How does a small protein grip a surface where greasy side chains sit beside acidic loops? It has to cover the first without stranding the charges of the second away from water. That is the problem posed by this site on a Knr4/Smi1-like domain-containing protein from a Gammaproteobacteria bacterium.

Target sequence: MARPPVDEAEIERLRKQARKYSGCELPDELLEMLRNGEDGINSAVSPGFRLWSIEELTRGKDHAIEIDGFLMFASDDTGSTWGINAVTGEVLVFAPTAVFTSVAPSFAAFRAQLCC

Starting minibinder, 86 residues: SPSPGYSFADRIDLLDAGRADEATLRYIVAFLVQAAPPEKLRSMSEEELVDKFMDQLERLAPSVKESPEVQRELRRIMREVIREVR

Folding the sequences together gives this model.
């Protein structure tokens, strides 16, 4: 069954929330993925890796974007959380060991890794 | 501590349910402090940072607003982690 078209009002709400709470400009490449229905499971990245849907990103509570300085956008089966540094645009992962590690210098670079 | 598969969001759920142990609280706080913009960590006082992080957690886990004991424990852990990072 076809997914309903992405609601552009939700996209704009997400942009506003990201700026207000995380201080982050949403990357155009992330928005393009959401518009294309590319959210969801991608185990090629990490076991159980899941890019969060627009609904998950905007609800806040379980997949919060309300972290100042860091926009969360994905999780995996190890309990790691993936996100964007609001100041640098770098993609980082917060491991179960409570340490951030670098994944890619930008979301565009991260997305390019997914396409390979 | 819970299984290695516990995410940040799962830990926030435990906090909101009043079921977060100290290790869970420390994981959550470590996330917030390390995520924070470096300029704010340098320029804000410890009390300002603690108030900022408490405000964030009260939005993520609304039940925290209703538990002075949890608030007191979170503030204690926040001070410890801020001091370690600075």
């Amino acid at each position: 069954m076809a997914r309903p078209p992405v609601d552009e009002a939700e996209i704009e709400r997400l942009r506003k929330q990201a700026r207000k709470y995380s201080g982050c400009e949403l990357p155009d490449e992330l928005l393009e993925m959401l518009r294309n229905g590319e959210d969801g499971i991608n185990s090629a990245v990490s076991p159980g890796f899941r890019l969060w849907s627009i609904e998950e990103l905007t609800r806040g509570k379980d997949h919060a974007i309300e972290i100042d300085g860091f926009l969360m956008f994905a999780s995996d089966d190890t309990g790691s959380t993936w996100g964007i540094n609001a100041v640098t645009g770098e993609v980082l992962v917060f491991a179960p060991t409570a340490v951030f590690t670098s994944v890619a210098p930008s979301f565009a670079a991260f997305r390019a890794q997914l396409c390979c | 501590s819970p299984s290695p598969g516990y995410s940040f969001a799962d830990r926030i759920d435990l906090l909101d349910a009043g079921r977060a142990d100290e290790a869970t609280l420390r994981y959550i706080v470590a996330f917030l402090v390390q995520a924070a913009p470096p300029e704010k960590l340098r320029s804000m006082s410890e009390e300002e940072l603690v108030d900022k992080f408490m405000d964030q957690l009260e939005r993520l886990a609304p039940s925290v607003k209703e538990s002075p004991e949890v608030q007191r424990e979170l503030r204690r852990i926040m001070r410890e982690v801020i001091r370690e990072v600075r």

At the outset, binder F8, Y27 and F31 lie against a hydrophobic patch that includes target I67, M72 and F94, while binder K40 and K52 pair with target D68. Every structure and binding effect here comes from computation, not experiment. Each mutant is made from, and compared with, the parent sequence, meaning the best design so far.

## Mutant 1

Problem: Briefly, what do F8W and Y27F do to predicted binding?

Solution: They impair it greatly. Both rings keep their packing partners, but position 27 loses its hydroxyl and its hydrogen bond to the target's A95 backbone. Binder A35 also leaves target F70 and F100. The missing bond, the bulkier tryptophan or both could be responsible.

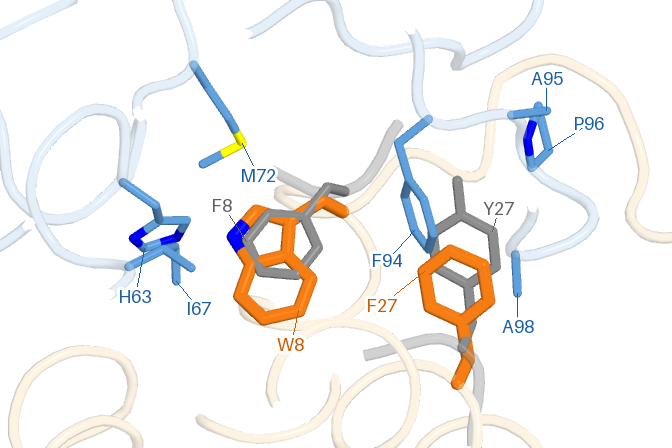
F8W and Y27F near target I67, M72, F94 and A95, with old side chains gray, new ones orange and target residues blue. In every panel, a dashed line is a polar contact in that particular model; the text follows the consensus of the predictions, so the two can differ.

## Mutant 2

Problem: Do G5T and D16T strengthen or weaken the modelled complex?

Solution: They do neither. Loop position 5 still only grazes the target. Position 16 gives up a salt bridge to target K61, which suggests that this pairing is dispensable.

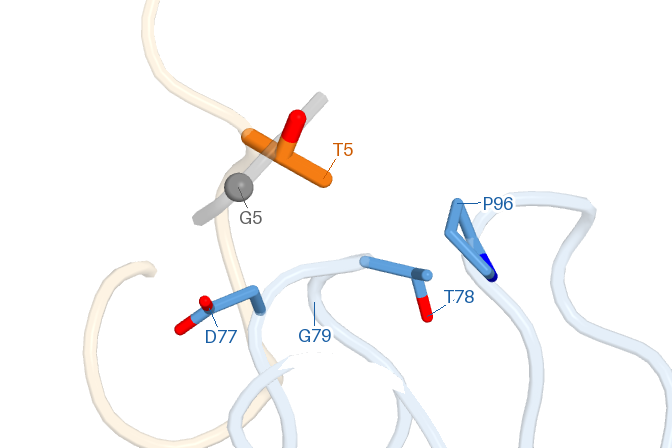
G5T beside target D77, T78, G79 and P96.

## Mutant 3

Problem: True or false: with K40I, predicted binding falls below that of the parent sequence.

Solution: True. The lysine in helix 3 lies against target D68 and forms a salt bridge with it. Isoleucine hardly reaches that acid and cannot balance its charge.

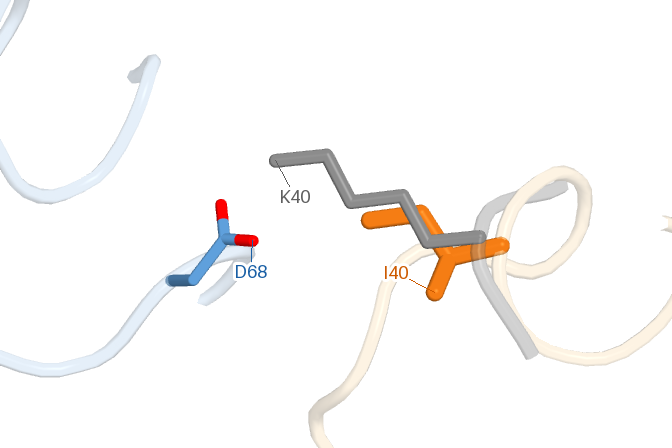
K40I beside target D68.

## Mutant 4

Problem: Is L60M likely to harm binding?

Solution: No, it is predicted to help. Leucine in helix 4 only brushes the target, whereas methionine settles against target H63, E66 and I67, probably thanks to its longer, flexible chain. Binder I12 also meets target H63, and binder Q56 gains a hydrogen bond to the target's D68 backbone. L60M joins the parent sequence.

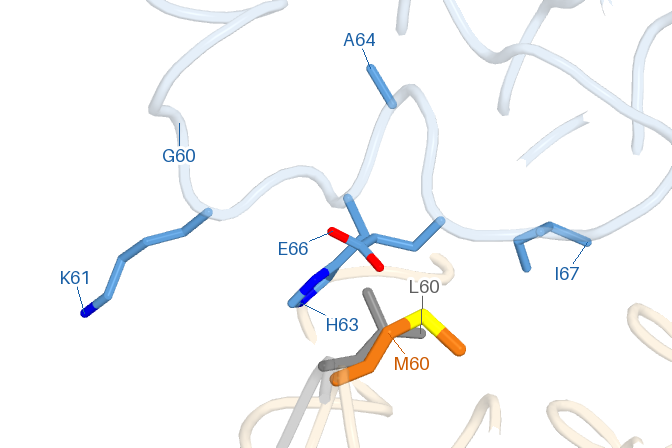
L60M near target H63, E66 and I67.

## Mutant 5

Problem: Classify predicted binding with S7N as increased, decreased or unchanged.

Solution: Unchanged. Either small polar residue rests on target G79 from this loop, and the parent sequence keeps serine.

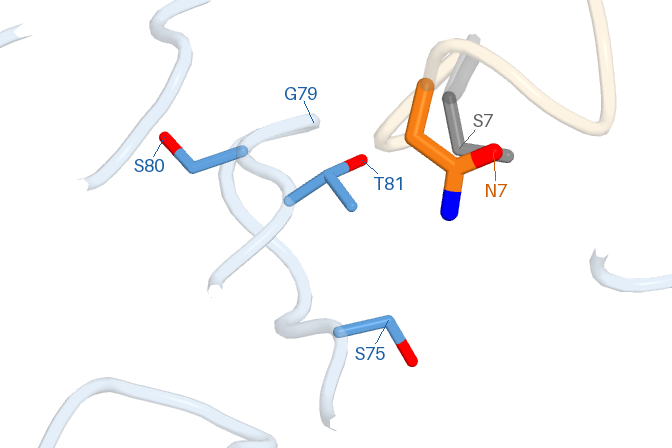
S7N near target S75, G79, S80 and T81.

## Mutant 6

Problem: Briefly, how does P2F affect predicted binding?

Solution: It impairs it. Neither residue makes lasting contact with the target from this spot near the binder's N terminus, so the contacts offer no explanation.

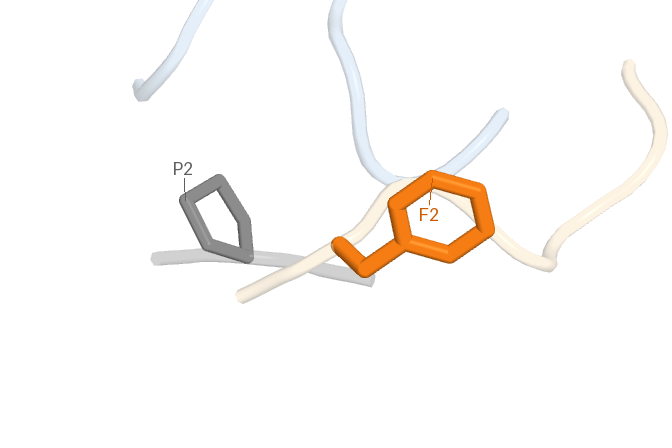
P2F, with the old binder laid onto the new pose and no target residue close enough to draw.

## Mutant 7

Problem: Does Q56F strengthen or weaken the modelled complex?

Solution: It weakens it greatly. The ring reaches target I67 but cannot replace glutamine's hydrogen bond to the target's D68 backbone. Binder R59 loses its salt bridge to target E66, and binder I12 and K52 lose packing. The bulky group seems to unsettle the polar contacts along helix 4.

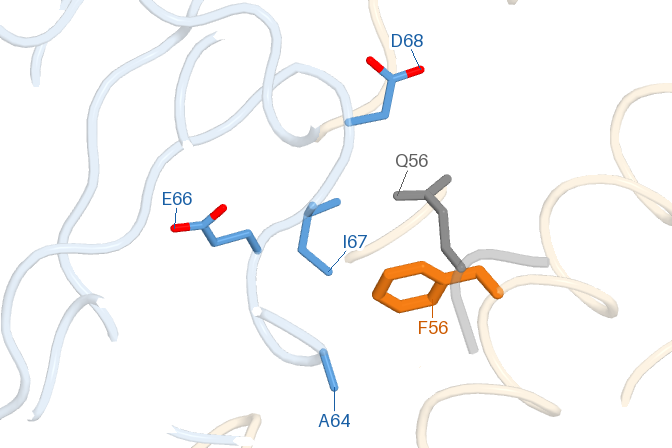
Q56F near target E66, I67 and D68.

## Mutant 8

Problem: True or false: with A36L and K52H, predicted binding falls below that of the parent sequence.

Solution: False; it rises. Leucine presses against target D68, which alanine only skimmed, and histidine exchanges a salt bridge to that acid for a hydrogen bond. Binder K40 adds packing there too, although binder A35 leaves target F70. A snugger fit around the aspartate may explain the gain, but neither mutation is tested alone. Both are carried forward.

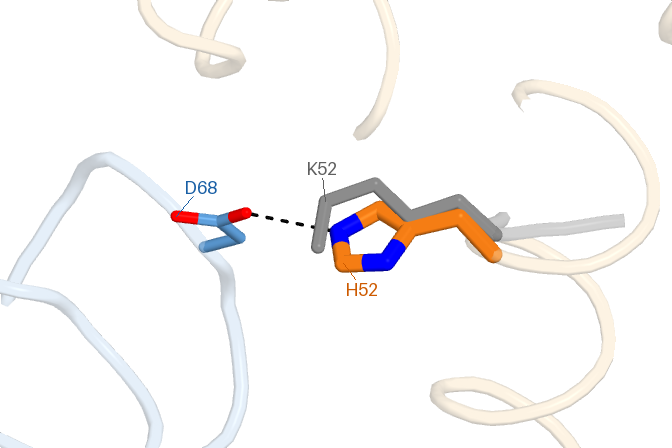
K52H beside target D68.

## Mutant 9

Problem: Are R59L and M60Q likely to harm binding?

Solution: Yes, harm is predicted. Position 59 stays against target Y21 but loses its salt bridge to target E66. Glutamine trades methionine's packing across target H63, E66 and I67 for a hydrogen bond to the E66 backbone, apparently too little to cover the losses.

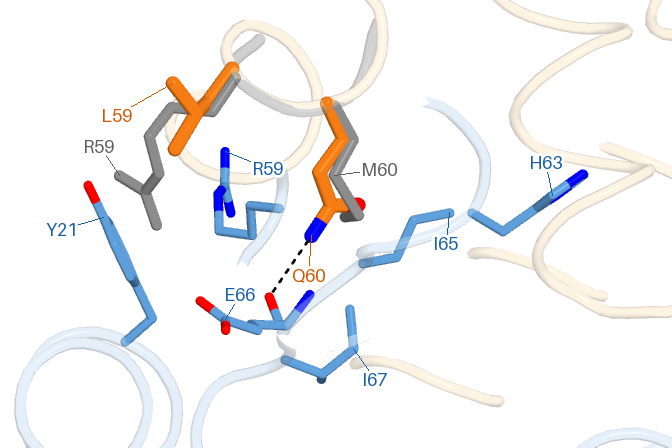
Binder R59L and M60Q near target Y21, H63, E66 and I67.

## Mutant 10

Problem: Classify predicted binding with F8P and M60A as increased, decreased or unchanged.

Solution: Decreased. Position 8 leaves target I67 and M72 for F94, and proline may also strain helix 1. Alanine keeps target H63, adding a backbone hydrogen bond, but falls short of target E66 and I67. Either mutation could account for the drop.

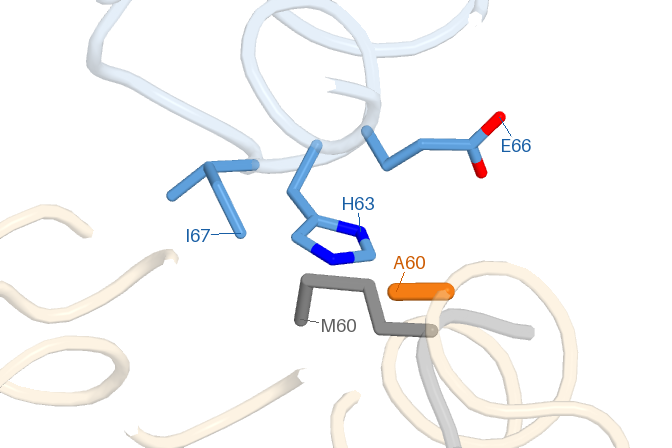
M60A near target H63, E66 and I67.

## Mutant 11

Problem: Briefly, what does H52R do to predicted binding?

Solution: It impairs it severely. Arginine forms a salt bridge with target D68, but neither it nor binder K40 now fits closely against that residue. Since lysine managed both charge pairing and packing here, the trouble is more plausibly arginine's shape than its charge.

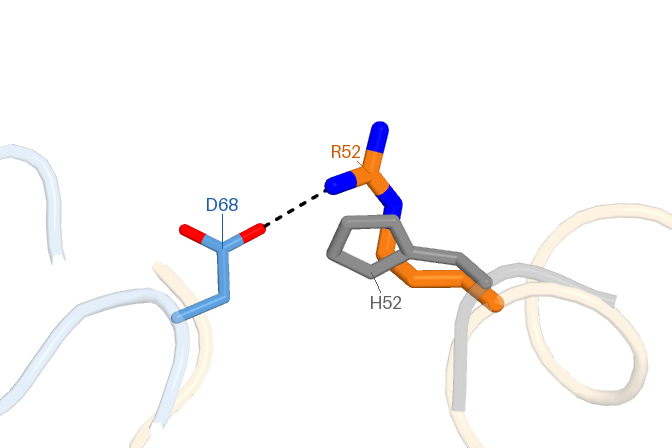
H52R beside target D68.

## Mutant 12

Problem: Do F8K and F31Q strengthen or weaken the modelled complex?

Solution: They weaken it greatly. No reliable arrangement of the complex emerges, so the new contacts are unknown. The phenylalanines together covered target I67, F70, M72, F94 and F100, an oily surface that charged or polar replacements probably suit poorly.

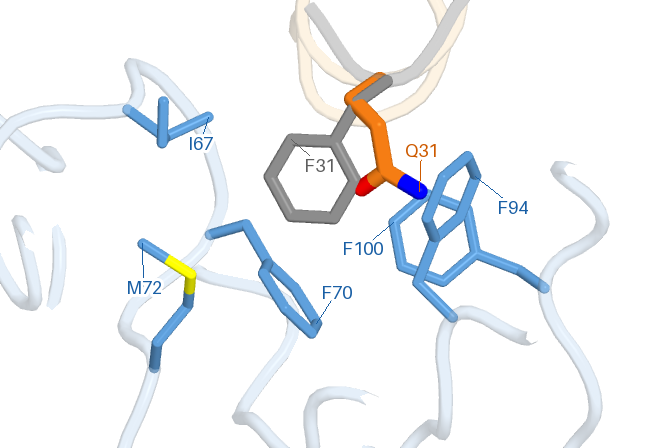
F31Q, with the mutant laid onto the earlier pose, near target I67, F70, M72, F94 and F100.

## Mutant 13

Problem: True or false: with S7N and V81Y, predicted binding falls below that of the parent sequence.

Solution: False; it improves. Position 7 still rests on target G79, and S7N alone was neutral earlier, which points tentatively to V81Y. Yet position 81, in helix 6, has no stable target contact before or after, leaving the gain unexplained. Both mutations enter the parent sequence.

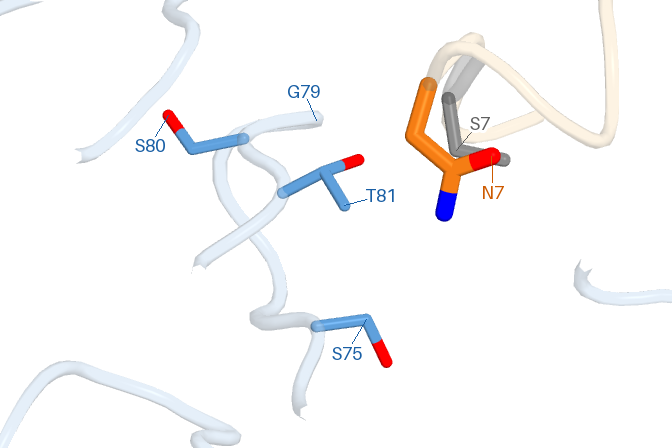
S7N beside target S75, G79, S80 and T81.

## Mutant 14

Problem: Are Y6L and N7S likely to harm binding?

Solution: No, they are predicted to be neutral. Position 6 still skims target G79 and position 7 still sits against it, so this stretch of loop appears tolerant. Neither mutation is kept.

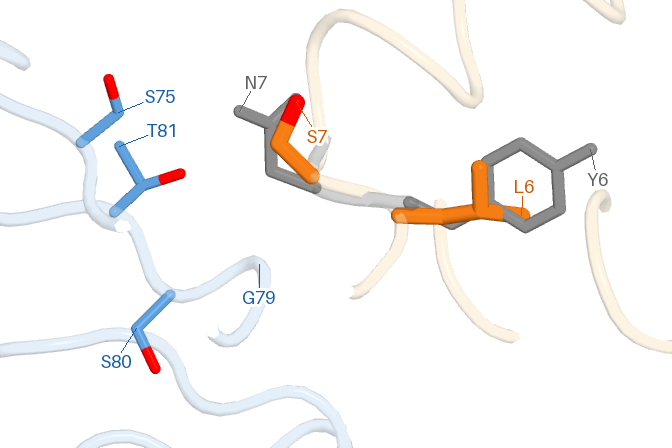
Y6L and N7S near target S75, G79, S80 and T81.

## Mutant 15

Problem: Classify predicted binding with A30Q and A35Y as increased, decreased or unchanged.

Solution: Sharply decreased. Tyrosine adds target F70, N85 and L92 to alanine's contact with F100, while position 30 remains marginal. However, binder Q34 loses its hydrogen bond to the target's A98 backbone, perhaps because the extra bulk shifts helix 2.

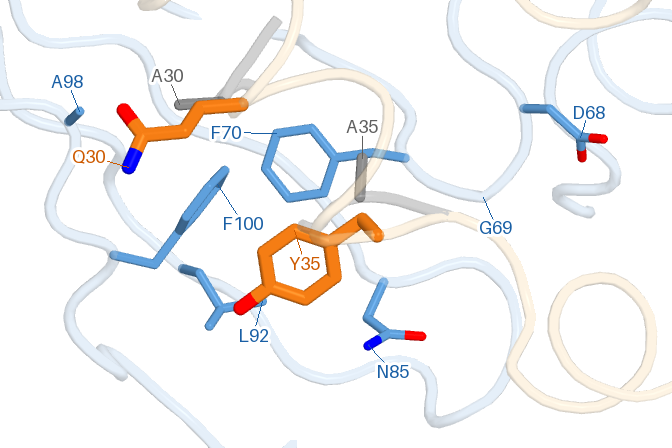
A30Q and A35Y near target F70, N85, L92, A98 and F100.

## Mutant 16

Problem: Briefly, how do F31W and A35F affect predicted binding?

Solution: They impair it. Position 35 gains target F70, L92 and F94, but both positions lose target F100. Binder N7, F8 and Y27 also shed contacts, suggesting that the larger rings disturb how the binder seats.

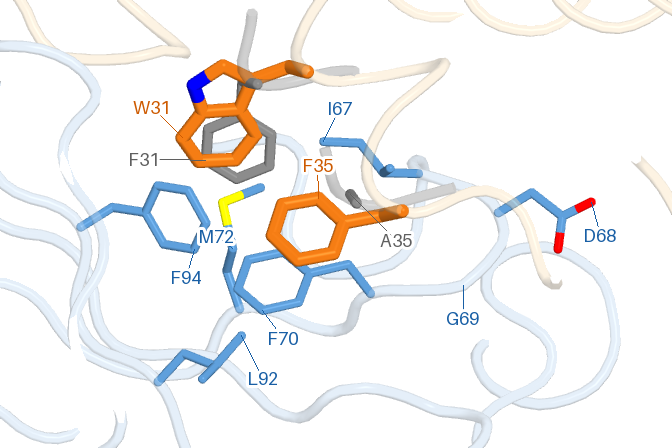
F31W and A35F near target I67, F70, M72, L92 and F94.

## Mutant 17

Problem: Does A9Y strengthen or weaken the modelled complex?

Solution: It weakens it. Alanine in helix 1 sits on target D62, whereas tyrosine reaches the target's W52, R59 and M72. Other contacts appear, including a backbone hydrogen bond between binder F8 and target T81, but binder I12 leaves target H63. The fit against target D62 and H63 may matter more than these additions.

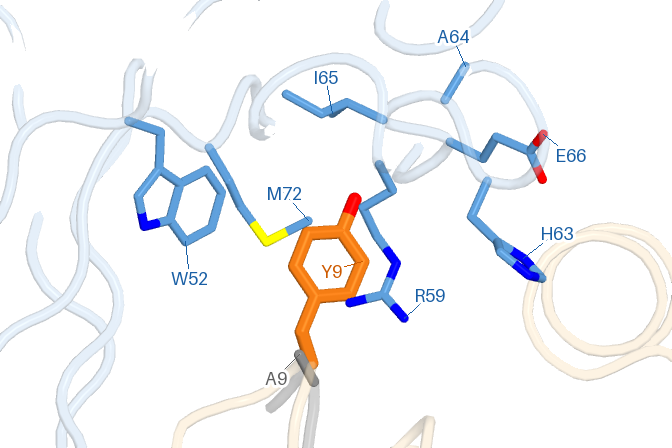
A9Y near target W52, R59, H63 and M72.

## What this target wants

The best design is mutant 13, which carries S7N, A36L, K52H, L60M and V81Y and is predicted to bind far better than the start.

Final sequence: SPSPGYNFADRIDLLDAGRADEATLRYIVAFLVQALPPEKLRSMSEEELVDHFMDQLERMAPSVKESPEVQRELRRIMREYIREVR

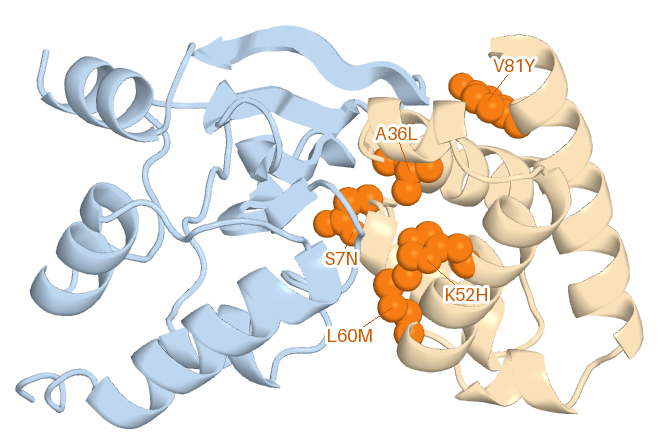
The final complex, with the target pale blue, the binder pale orange and side chains that differ from the start as orange spheres.

The predictions favor aromatic cover for the target's hydrophobic patch, supplied by binder F8, Y27 and F31, with binder Y27 and Q34 hydrogen bonding to the neighboring target backbone. Around target D68, they favor a close, partly polar fit: leucine at binder position 36, lysine at 40, histidine at 52 and glutamine at 56. Methionine suits binder position 60, spanning target H63, E66 and I67, while binder R59 offers that glutamate a positive charge.

They argue against hydrophobic replacements at binder positions 40 and 56, arginine at 52 and tyrosine at 9. Paired mutations also caution, less firmly, against large rings at 35 and against polar residues or tryptophan at 8 and 31. In these models, extra bulk tends not to pay when it displaces existing hydrogen bonds and close packing.